Biochemist: The target is a plasmid stabilization system protein from Bacteroidota: MAFKIVIKPKAEKELLEALDWYNTKNINLAAELFTEISIVLDTIKENPNLFQKRYKTIRITFTKRFKYGIHYTLENNIIFVHAILHTSQKSPK

The starting antibody Fv is: VH: QVQLVQSGAEVKKPGASVKVSCKAFGYTFTFDVIHWVRQAPGQGLEWVGWIHPQANIKNYAQKFQGRVTMTRDTSISTAYMELSRLRSDDTAVYYCARGDLLDTDEFIWGQGTMVTVSS VL: DIQMTQSPSSVSASVGDRVTIACRASESVSSYVNWYQQRPGKAPQLLIYASSNLQSGVPSRFSGSGSGTDFTLTINSLQPEDFATYYCQQGRNLGLTFGGGTKLEIK

The two are predicted to dock like this:
């Protein structure tokens, strides 16, 4: 079964802000973050039901080095990414 | 439909620089990167690096670190690769390729740009 | 860096033959291996992505398999248009790595 990922506008904004922040710190850090998030998204595509539901239907998995949580739901064959948040950030209000 | 159109062939002397362009029609995705890959005559494919045009972040192969610069102009949907201090072994066809990391069934190549470095 | 070792470097075959091309990664890349076809003077074209998935428009006589370190591309019942060079490629880490290529020639 082929799964498709859709990045919601909020998550897209969060990703771009994180990348911009790391790009100001070190030339390589933004590229490393982008790659780590991309690997996590590929893992989710392989096994979208593998990660534990944390709140209602939302599942969360984390990048290992940068500690970003990928918050997503699965609806049929579509994976919706709702948020990409560093673990030090507060839960969505 | 995404298409990648590259600039024309270049002939350069050792020590010079070359800048190859790659125009991407229909390119807008947050997870899209433009890879640069080269192929010396009769040789295999060698990755040079990638640029994320929207975020302006780059990742260069270690072999090219310090000699390659990847840039972009988002207003004309164009990516660039500049390689400096050219050597005769930099003679190759240089390809740009679009990788969509969210939709892995898409990896679209430009037509290639021949760069010849000769004395 | 991950090395991709591709074999054989060339193979001669006839129309209608079955050909298998192997690719080995120096460390596990899970299923993140692509296969490309390159005709002379042309850019590479994607055939197989994520080890076993056919790209849209690729004939079903092409198939891929493998996971971890060992991957294969199989072409059943070769056609005249299949005589080209084939590359495996991994992209799991920060960059891309290609196999050395396999030139498929008509016997």
């Amino acid at each position: 079964m082929a799964f498709k990922i859709v990045i919601k506008p909020k998550a897209e904004k969060e990703l771009l802000e994180a990348l911009d922040w790391y790009n100001t710190k070190n030339i390589n850090l933004a590229a490393e973050l982008f790659t780590e998030i991309s690997i996590v998204l590929d893992t989710i595509k392989e096994n979208p039901n593998l990660f534990q539901k944390r709140y209602k239907t939302i599942r969360i998995t984390f990048t290992k080095r940068f500690k970003y949580g990928i918050h997503y739901t699965l609806e049929n064959n579509i994976i919706f990414v709702h948020a990409i948040l560093h673990t030090s950030q507060k839960s969505p209000k | 439909q995404v298409q990648l159109v590259q600039s024309g062939a270049e002939v350069k002397k050792p020590g010079a620089s070359v800048k190859v362009s790659c125009k991407a029609f229909g390119y807008t995705f947050t997870f899209d990167v433009i890879h640069w890959v080269r192929q010396a005559p009769g040789q295999g494919l060698e990755w040079v690096g990638w640029i994320h045009p929207q975020a302006n972040i780059k990742n260069y192969a270690q072999k090219f670190q310090g000699r390659v610069t990847m840039t972009r102009d988002t207003s004309i949907s164009t990516a660039y690769m500049e390689l400096s201090r050219l050597r005769s072994d930099d003679t190759a066809v240089y390809y740009c390729a679009r990788g969509d990391l969210l939709d892995t069934d898409e990896f679209i190549w430009g037509q290639g740009t021949m760069v010849t470095v000769s004395s | 860096d991950i090395q991709m070792t591709q074999s054989p470097s060339s193979v001669s075959a006839s129309v209608g033959d079955r050909v298998t091309i192997a690719c080995r990664a120096s460390e596990s890349v899970s299923s993140y291996v692509n296969w490309y076809q390159q005709r002379p003077g042309k850019a590479p074209q994607l055939l197989i992505y994520a080890s076993s998935n056919l790209q849209s428009g690729v004939p079903s006589r092409f198939s891929g398999s493998g996971s971890g370190t060992d991957f294969t591309l199989t072409i059943n019942s070769l056609q005249p248009e299949d005589f080209a060079t084939y590359y495996c490629q991994q992209g799991r880490n920060l960059g891309l790595t290609f196999g050395g290529g396999t030139k498929l020639e008509i016997k």

Every structure and outcome here is computed, and none is measured.

With each chain numbered sequentially, heavy marked H:, light L: and the target unprefixed, what do H:T30→H, H:I57→Y and L:R92→F do?

Structural biologist: H:T30 hydrogen-bonds to E12, H:I57 rests on L19, N23, A30 and F34, and L:R92 grazes I39. The variant comes out far behind in the prediction, so the start remains the working design. No reliable pose emerges; the new rings may crowd the interface.

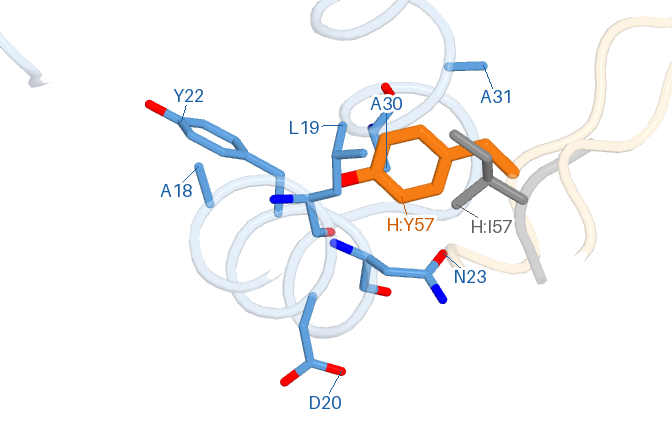
H:I57→Y overlaid on the earlier pose near L19, N23 and A30, with the old side chain gray, the new orange and the target blue. These views use one predicted model apiece and draw its polar contacts as dashes; a bond that most other predictions lack is treated as absent in the text.

Biochemist: What about H:H52→F with L:Y32→M?

Structural biologist: H:H52 touches F34, while L:Y32 lies against D42 and hydrogen-bonds to E46. The modelled interaction gets much stronger, and both edits are kept. H:F52 reaches L19 as well as F34, and L:M32 retains only D42. Phenylalanine probably suits that hydrophobic patch better than polar histidine, though either edit could contribute.

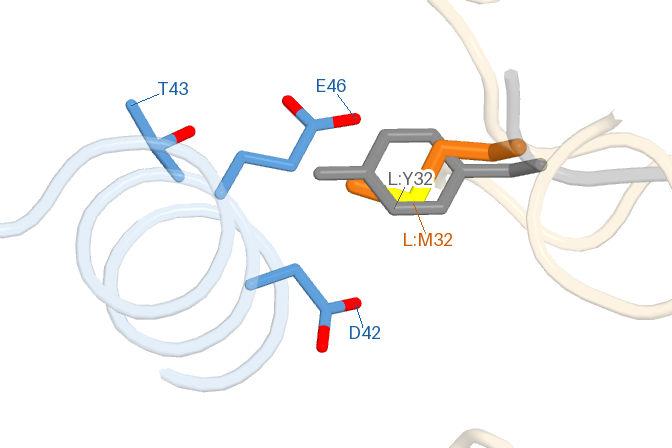
L:Y32→M beside D42, T43 and E46.

Biochemist: And H:F31→L with H:V33→I?

Structural biologist: In the working design, H:F31 contacts I7 and E12, and H:V33 contacts F34. This is a better predicted binder, so both carry forward. H:L31 keeps only I7, and H:I33 stays on F34. Isoleucine's extra carbon may tighten the fit, but the contacts don't settle why.

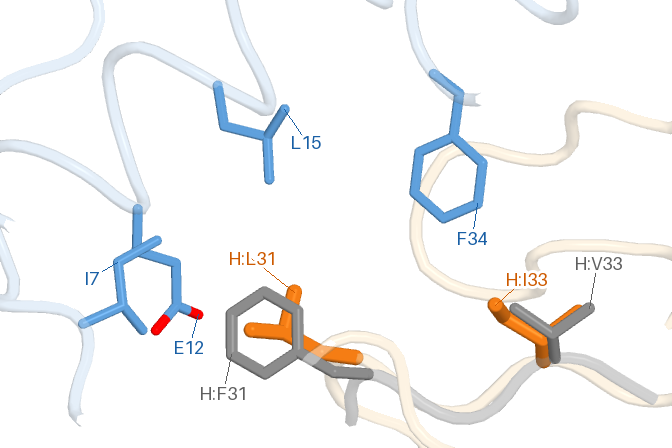
H:F31→L and H:V33→I among I7, E12, L15 and F34.

Biochemist: How do H:F52→L and L:N93→L fare?

Structural biologist: H:F52 now spans L16, L19 and F34, while L:N93 skims T35 and I39. The pair is predicted to destabilize the complex greatly and is dropped. H:L52 holds only F34. Although L:L93 gains F34 and S38, that apparently cannot replace the ring's broad coverage.

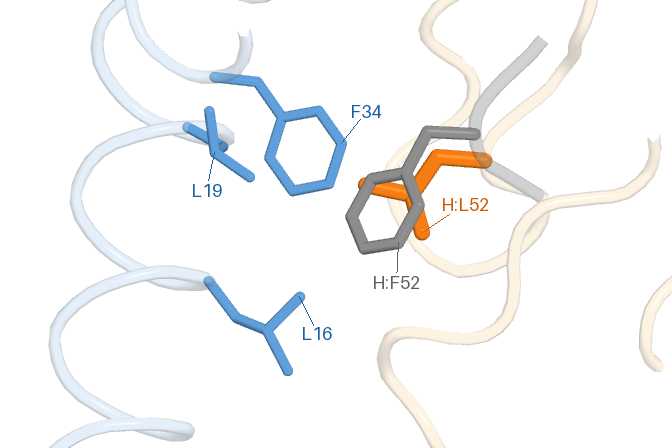
H:F52→L facing L16, L19 and F34.

Biochemist: Suppose H:F52→H accompanies L:N93→L instead?

Structural biologist: The same contacts are at stake: L16, L19 and F34 for the ring, and marginally T35 and I39 for the asparagine. This is a much poorer predicted binder, also discarded. It has no dependable pose. Histidine's polarity is a plausible cause, but both trials share the light-chain edit.

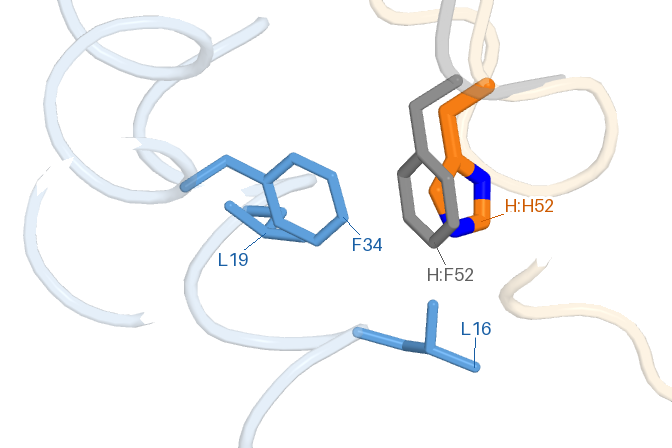
H:F52→H near L16, L19 and F34.

Biochemist: What happens with H:A55→L, L:M32→A and L:N93→L?

Structural biologist: H:A55 touches L19, L:M32 touches D42, and L:N93 brushes T35 and I39. The modelled interaction gets weaker, so none is kept. H:L55 adds L16, D20 and a backbone hydrogen bond to N23, but L:A32 loses contact. L:L93 settles on F34, T35 and S38 as L:L94 leaves F34 and S38, so it may simply displace its neighbour.

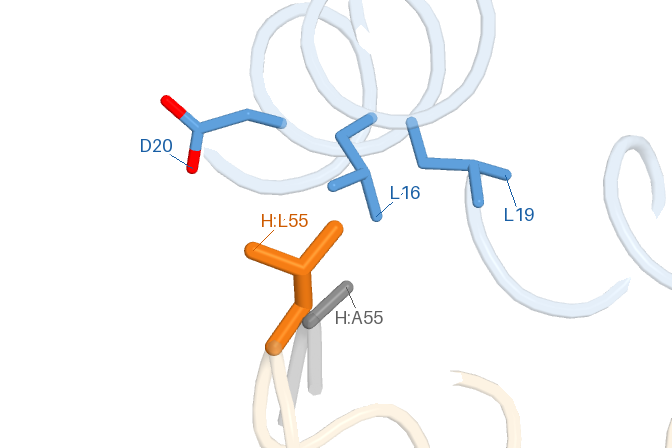
H:A55→L beside L16, L19 and D20.

Biochemist: And H:W50→V, L:R92→V and L:L94→M?

Structural biologist: H:W50 covers A31 and F34, L:L94 covers F34 and S38, and L:R92 hardly reaches I39 and T43. The variant is expected to be a far weaker binder and is set aside. Its placement is uncertain, but losing the large tryptophan could leave a gap beside F34.

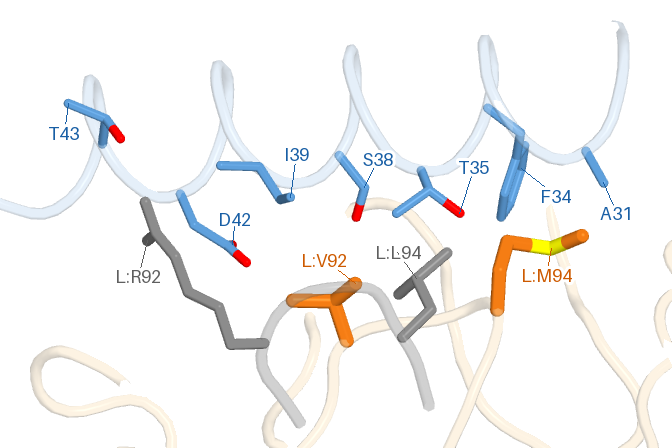
L:L94→M and L:R92→V near F34, S38, I39 and T43.

Biochemist: In the third heavy-chain loop, what of H:L101→A, H:L102→F and H:D103→P?

Structural biologist: H:L101 sits on F34, S38 and L41, H:L102 sits on I5 and I7, and H:D103 forms a salt bridge with K45. The trio comes out behind in the prediction and is dropped. H:F102 and H:P103 contact the target broadly, and H:D105 takes over the bridge, but H:A101 only grazes F34. Those gains may not repay the lost leucine packing.

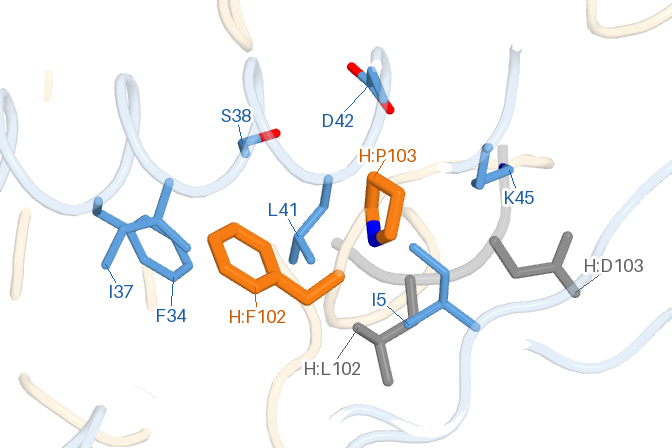
H:L102→F and H:D103→P among I5, F34, L41 and K45.

Biochemist: What do H:I33→M and H:L102→M give?

Structural biologist: H:I33 meets F34, and H:L102 meets the strand residues I5 and I7. The result is a poorer predicted binder, so the working design stands. H:M33 keeps F34, H:M102 trades I5 for V6, and both the K45 bridge and H:L101's contact with L41 disappear. Flexible methionines may brace these loops less well than branched side chains.

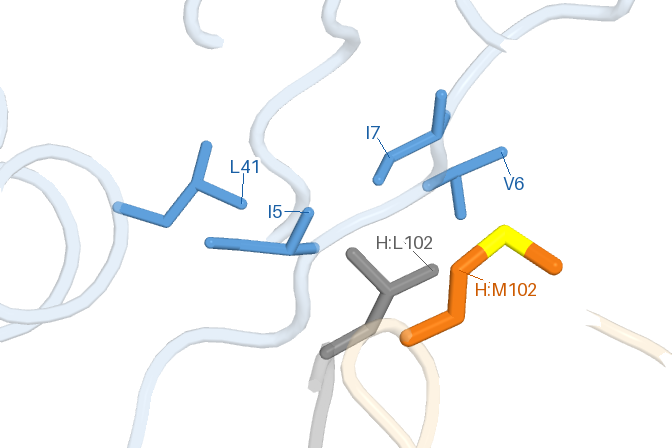
H:L102→M beside I5, V6, I7 and L41.

Biochemist: How about H:L31→Y with H:I33→T?

Structural biologist: The old residues lean on I7 and F34, respectively. These edits are predicted to destabilize the complex and are not retained. H:Y31 adds a hydrogen bond to E12, but H:T33 scarcely reaches F34. A smaller, polar side chain probably makes a poor partner for that ring.

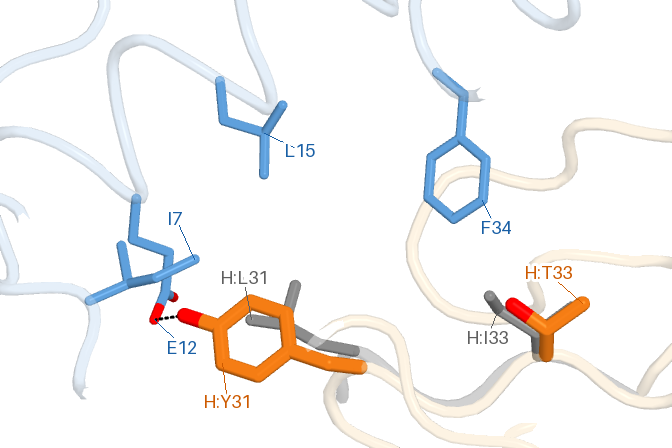
H:L31→Y and H:I33→T near I7, E12, L15 and F34.

Biochemist: And H:L31→W, H:D103→R and L:M32→R?

Structural biologist: Beforehand, H:L31 touches I7, H:D103 pairs with K45, and L:M32 touches D42. The prediction comes out about level, leaving the working design unchanged. H:W31 adds E12 and L15, and L:R32 forms salt bridges with D42 and E46, while H:R103 forfeits the one with like-charged K45. Gains and losses may cancel.

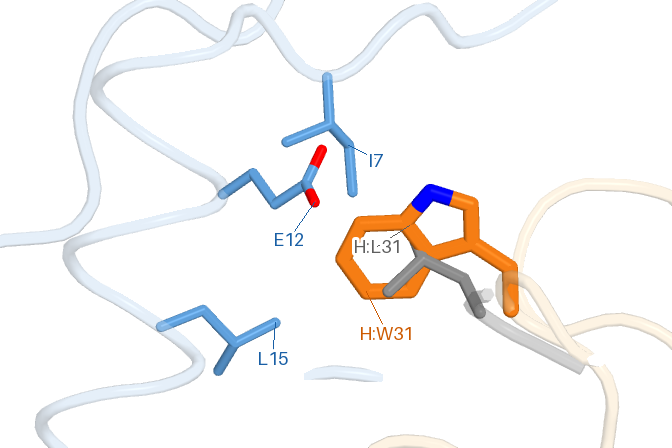
H:L31→W beside I7, E12 and L15.

Biochemist: What follows from H:A55→L, H:G99→S and L:M32→V?

Structural biologist: H:A55 rests on L19 and L:M32 on D42, while H:G99 has no lasting contact. This variant is expected to be a stronger binder and becomes the working design. H:L55 covers L16, L19 and D20 and makes a backbone hydrogen bond to N23; neither H:S99 nor L:V32 steadily engages the target. Wider helix coverage may help, yet the same leucine appeared in an earlier losing trial, so the accompanying edits seem to matter.

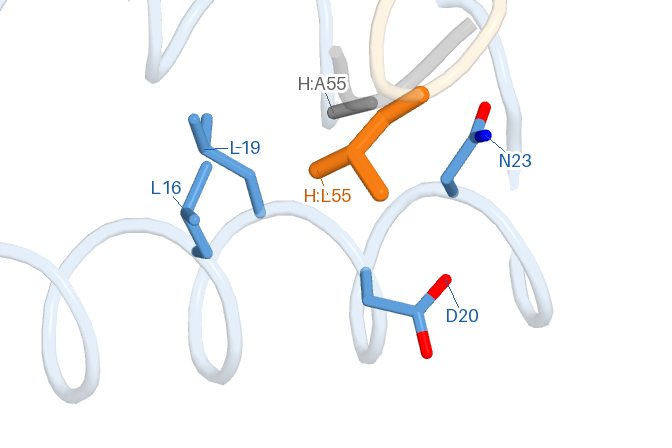
H:A55→L along L16, L19, D20 and N23.

Biochemist: What about H:F52→L with L:S30→A?

Structural biologist: Here H:F52 lies against L16 and F34, and L:S30 brushes E46. The modelled interaction gets much weaker, and neither edit stays. H:L52 again keeps only F34, while L:A30 still brushes E46. Every trial removing this phenylalanine has fallen far behind, which suggests its large nonpolar ring matters.

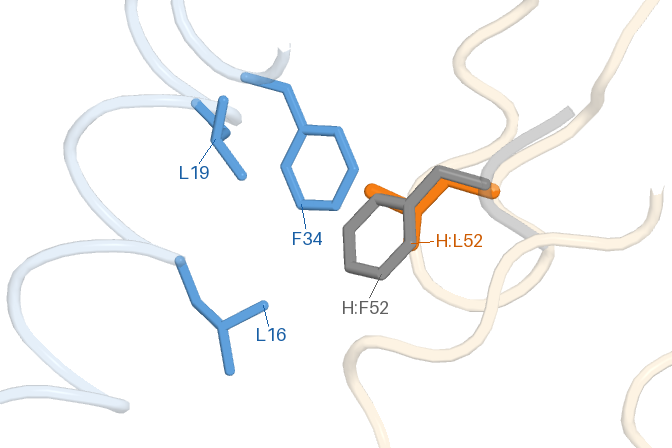
H:F52→L beside L16, L19 and F34.

Biochemist: And H:K58→N with H:L101→N?

Structural biologist: H:K58 just skims A31, whereas H:L101 presses on F34, S38 and L41. The pair comes out behind in the prediction and is dropped. H:N58 still skims A31, but H:N101 abandons the leucine's partners and merely grazes I7. A polar amide probably suits this largely hydrophobic surface poorly.

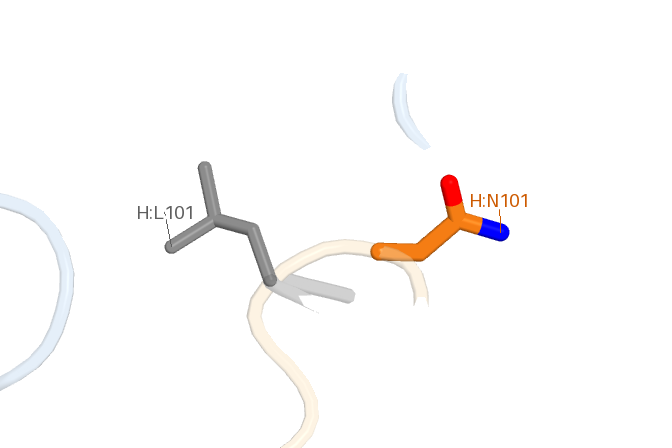
H:L101→N, with the old binder overlaid on the new pose and no target residue near enough to draw.

Biochemist: How do H:L55→V, H:D103→A and L:N93→D fare?

Structural biologist: H:L55 contacts L16, L19, D20 and N23, H:D103 bridges to K45, and L:N93 lightly touches T35 and I39. Predicted binding is about the same, so the working design stays. H:V55 loses L16 but keeps the N23 hydrogen bond, and L:D93 remains peripheral. The salt bridge goes, perhaps offset by a backbone hydrogen bond between H:L102 and K45.

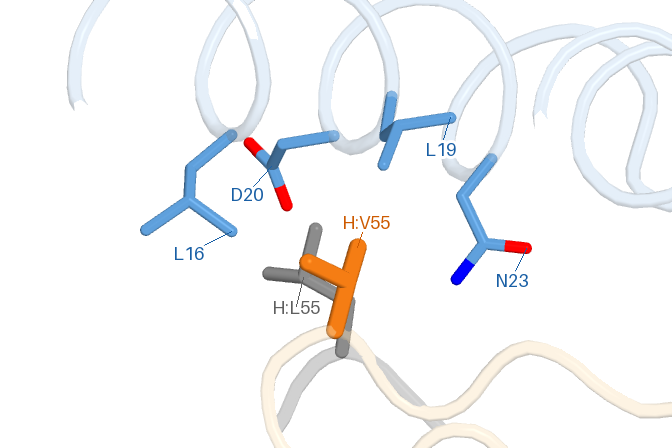
H:L55→V near L16, L19, D20 and N23.

Biochemist: Which design is best overall?

Structural biologist: The one carrying H:F31→L, H:V33→I, H:H52→F, H:A55→L, H:G99→S and L:Y32→V. Its interface is confidently modelled, and it is a far better predicted binder than the start: VH: QVQLVQSGAEVKKPGASVKVSCKAFGYTFTLDIIHWVRQAPGQGLEWVGWIFPQLNIKNYAQKFQGRVTMTRDTSISTAYMELSRLRSDDTAVYYCARSDLLDTDEFIWGQGTMVTVSS VL: DIQMTQSPSSVSASVGDRVTIACRASESVSSVVNWYQQRPGKAPQLLIYASSNLQSGVPSRFSGSGSGTDFTLTINSLQPEDFATYYCQQGRNLGLTFGGGTKLEIK

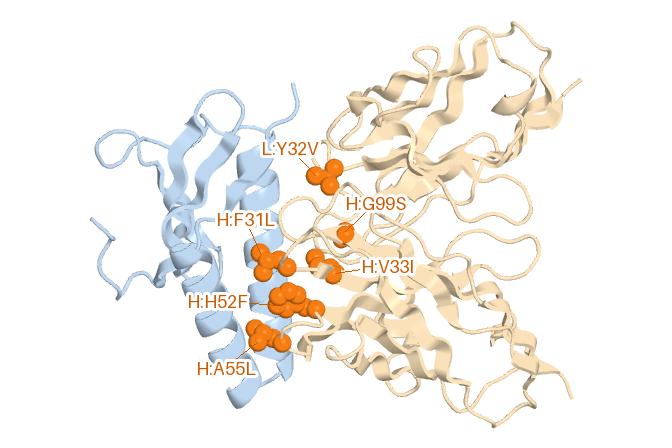
The final complex, with the target pale blue, the binder pale orange and side chains that differ from the start as orange spheres.

Biochemist: So what does this target want from a binder?

Structural biologist: The predictions favor hydrophobic enclosure of F34, with aromatic H:W50 and H:F52 and branched H:I33, H:L101 and L:L94. They also favor aliphatic side chains at H:55 and H:57 against the helix bearing L19, and leucine at H:102 against I5 and I7. Charge pairing around D42, K45 and E46 looks more negotiable.

Because edits came in groups, these preferences are inferences. The predictions argue most strongly against replacing H:F52 with leucine or histidine, and they also disfavor variants that shrink H:W50, put small or polar residues at H:33 or H:101, or place leucine at L:93.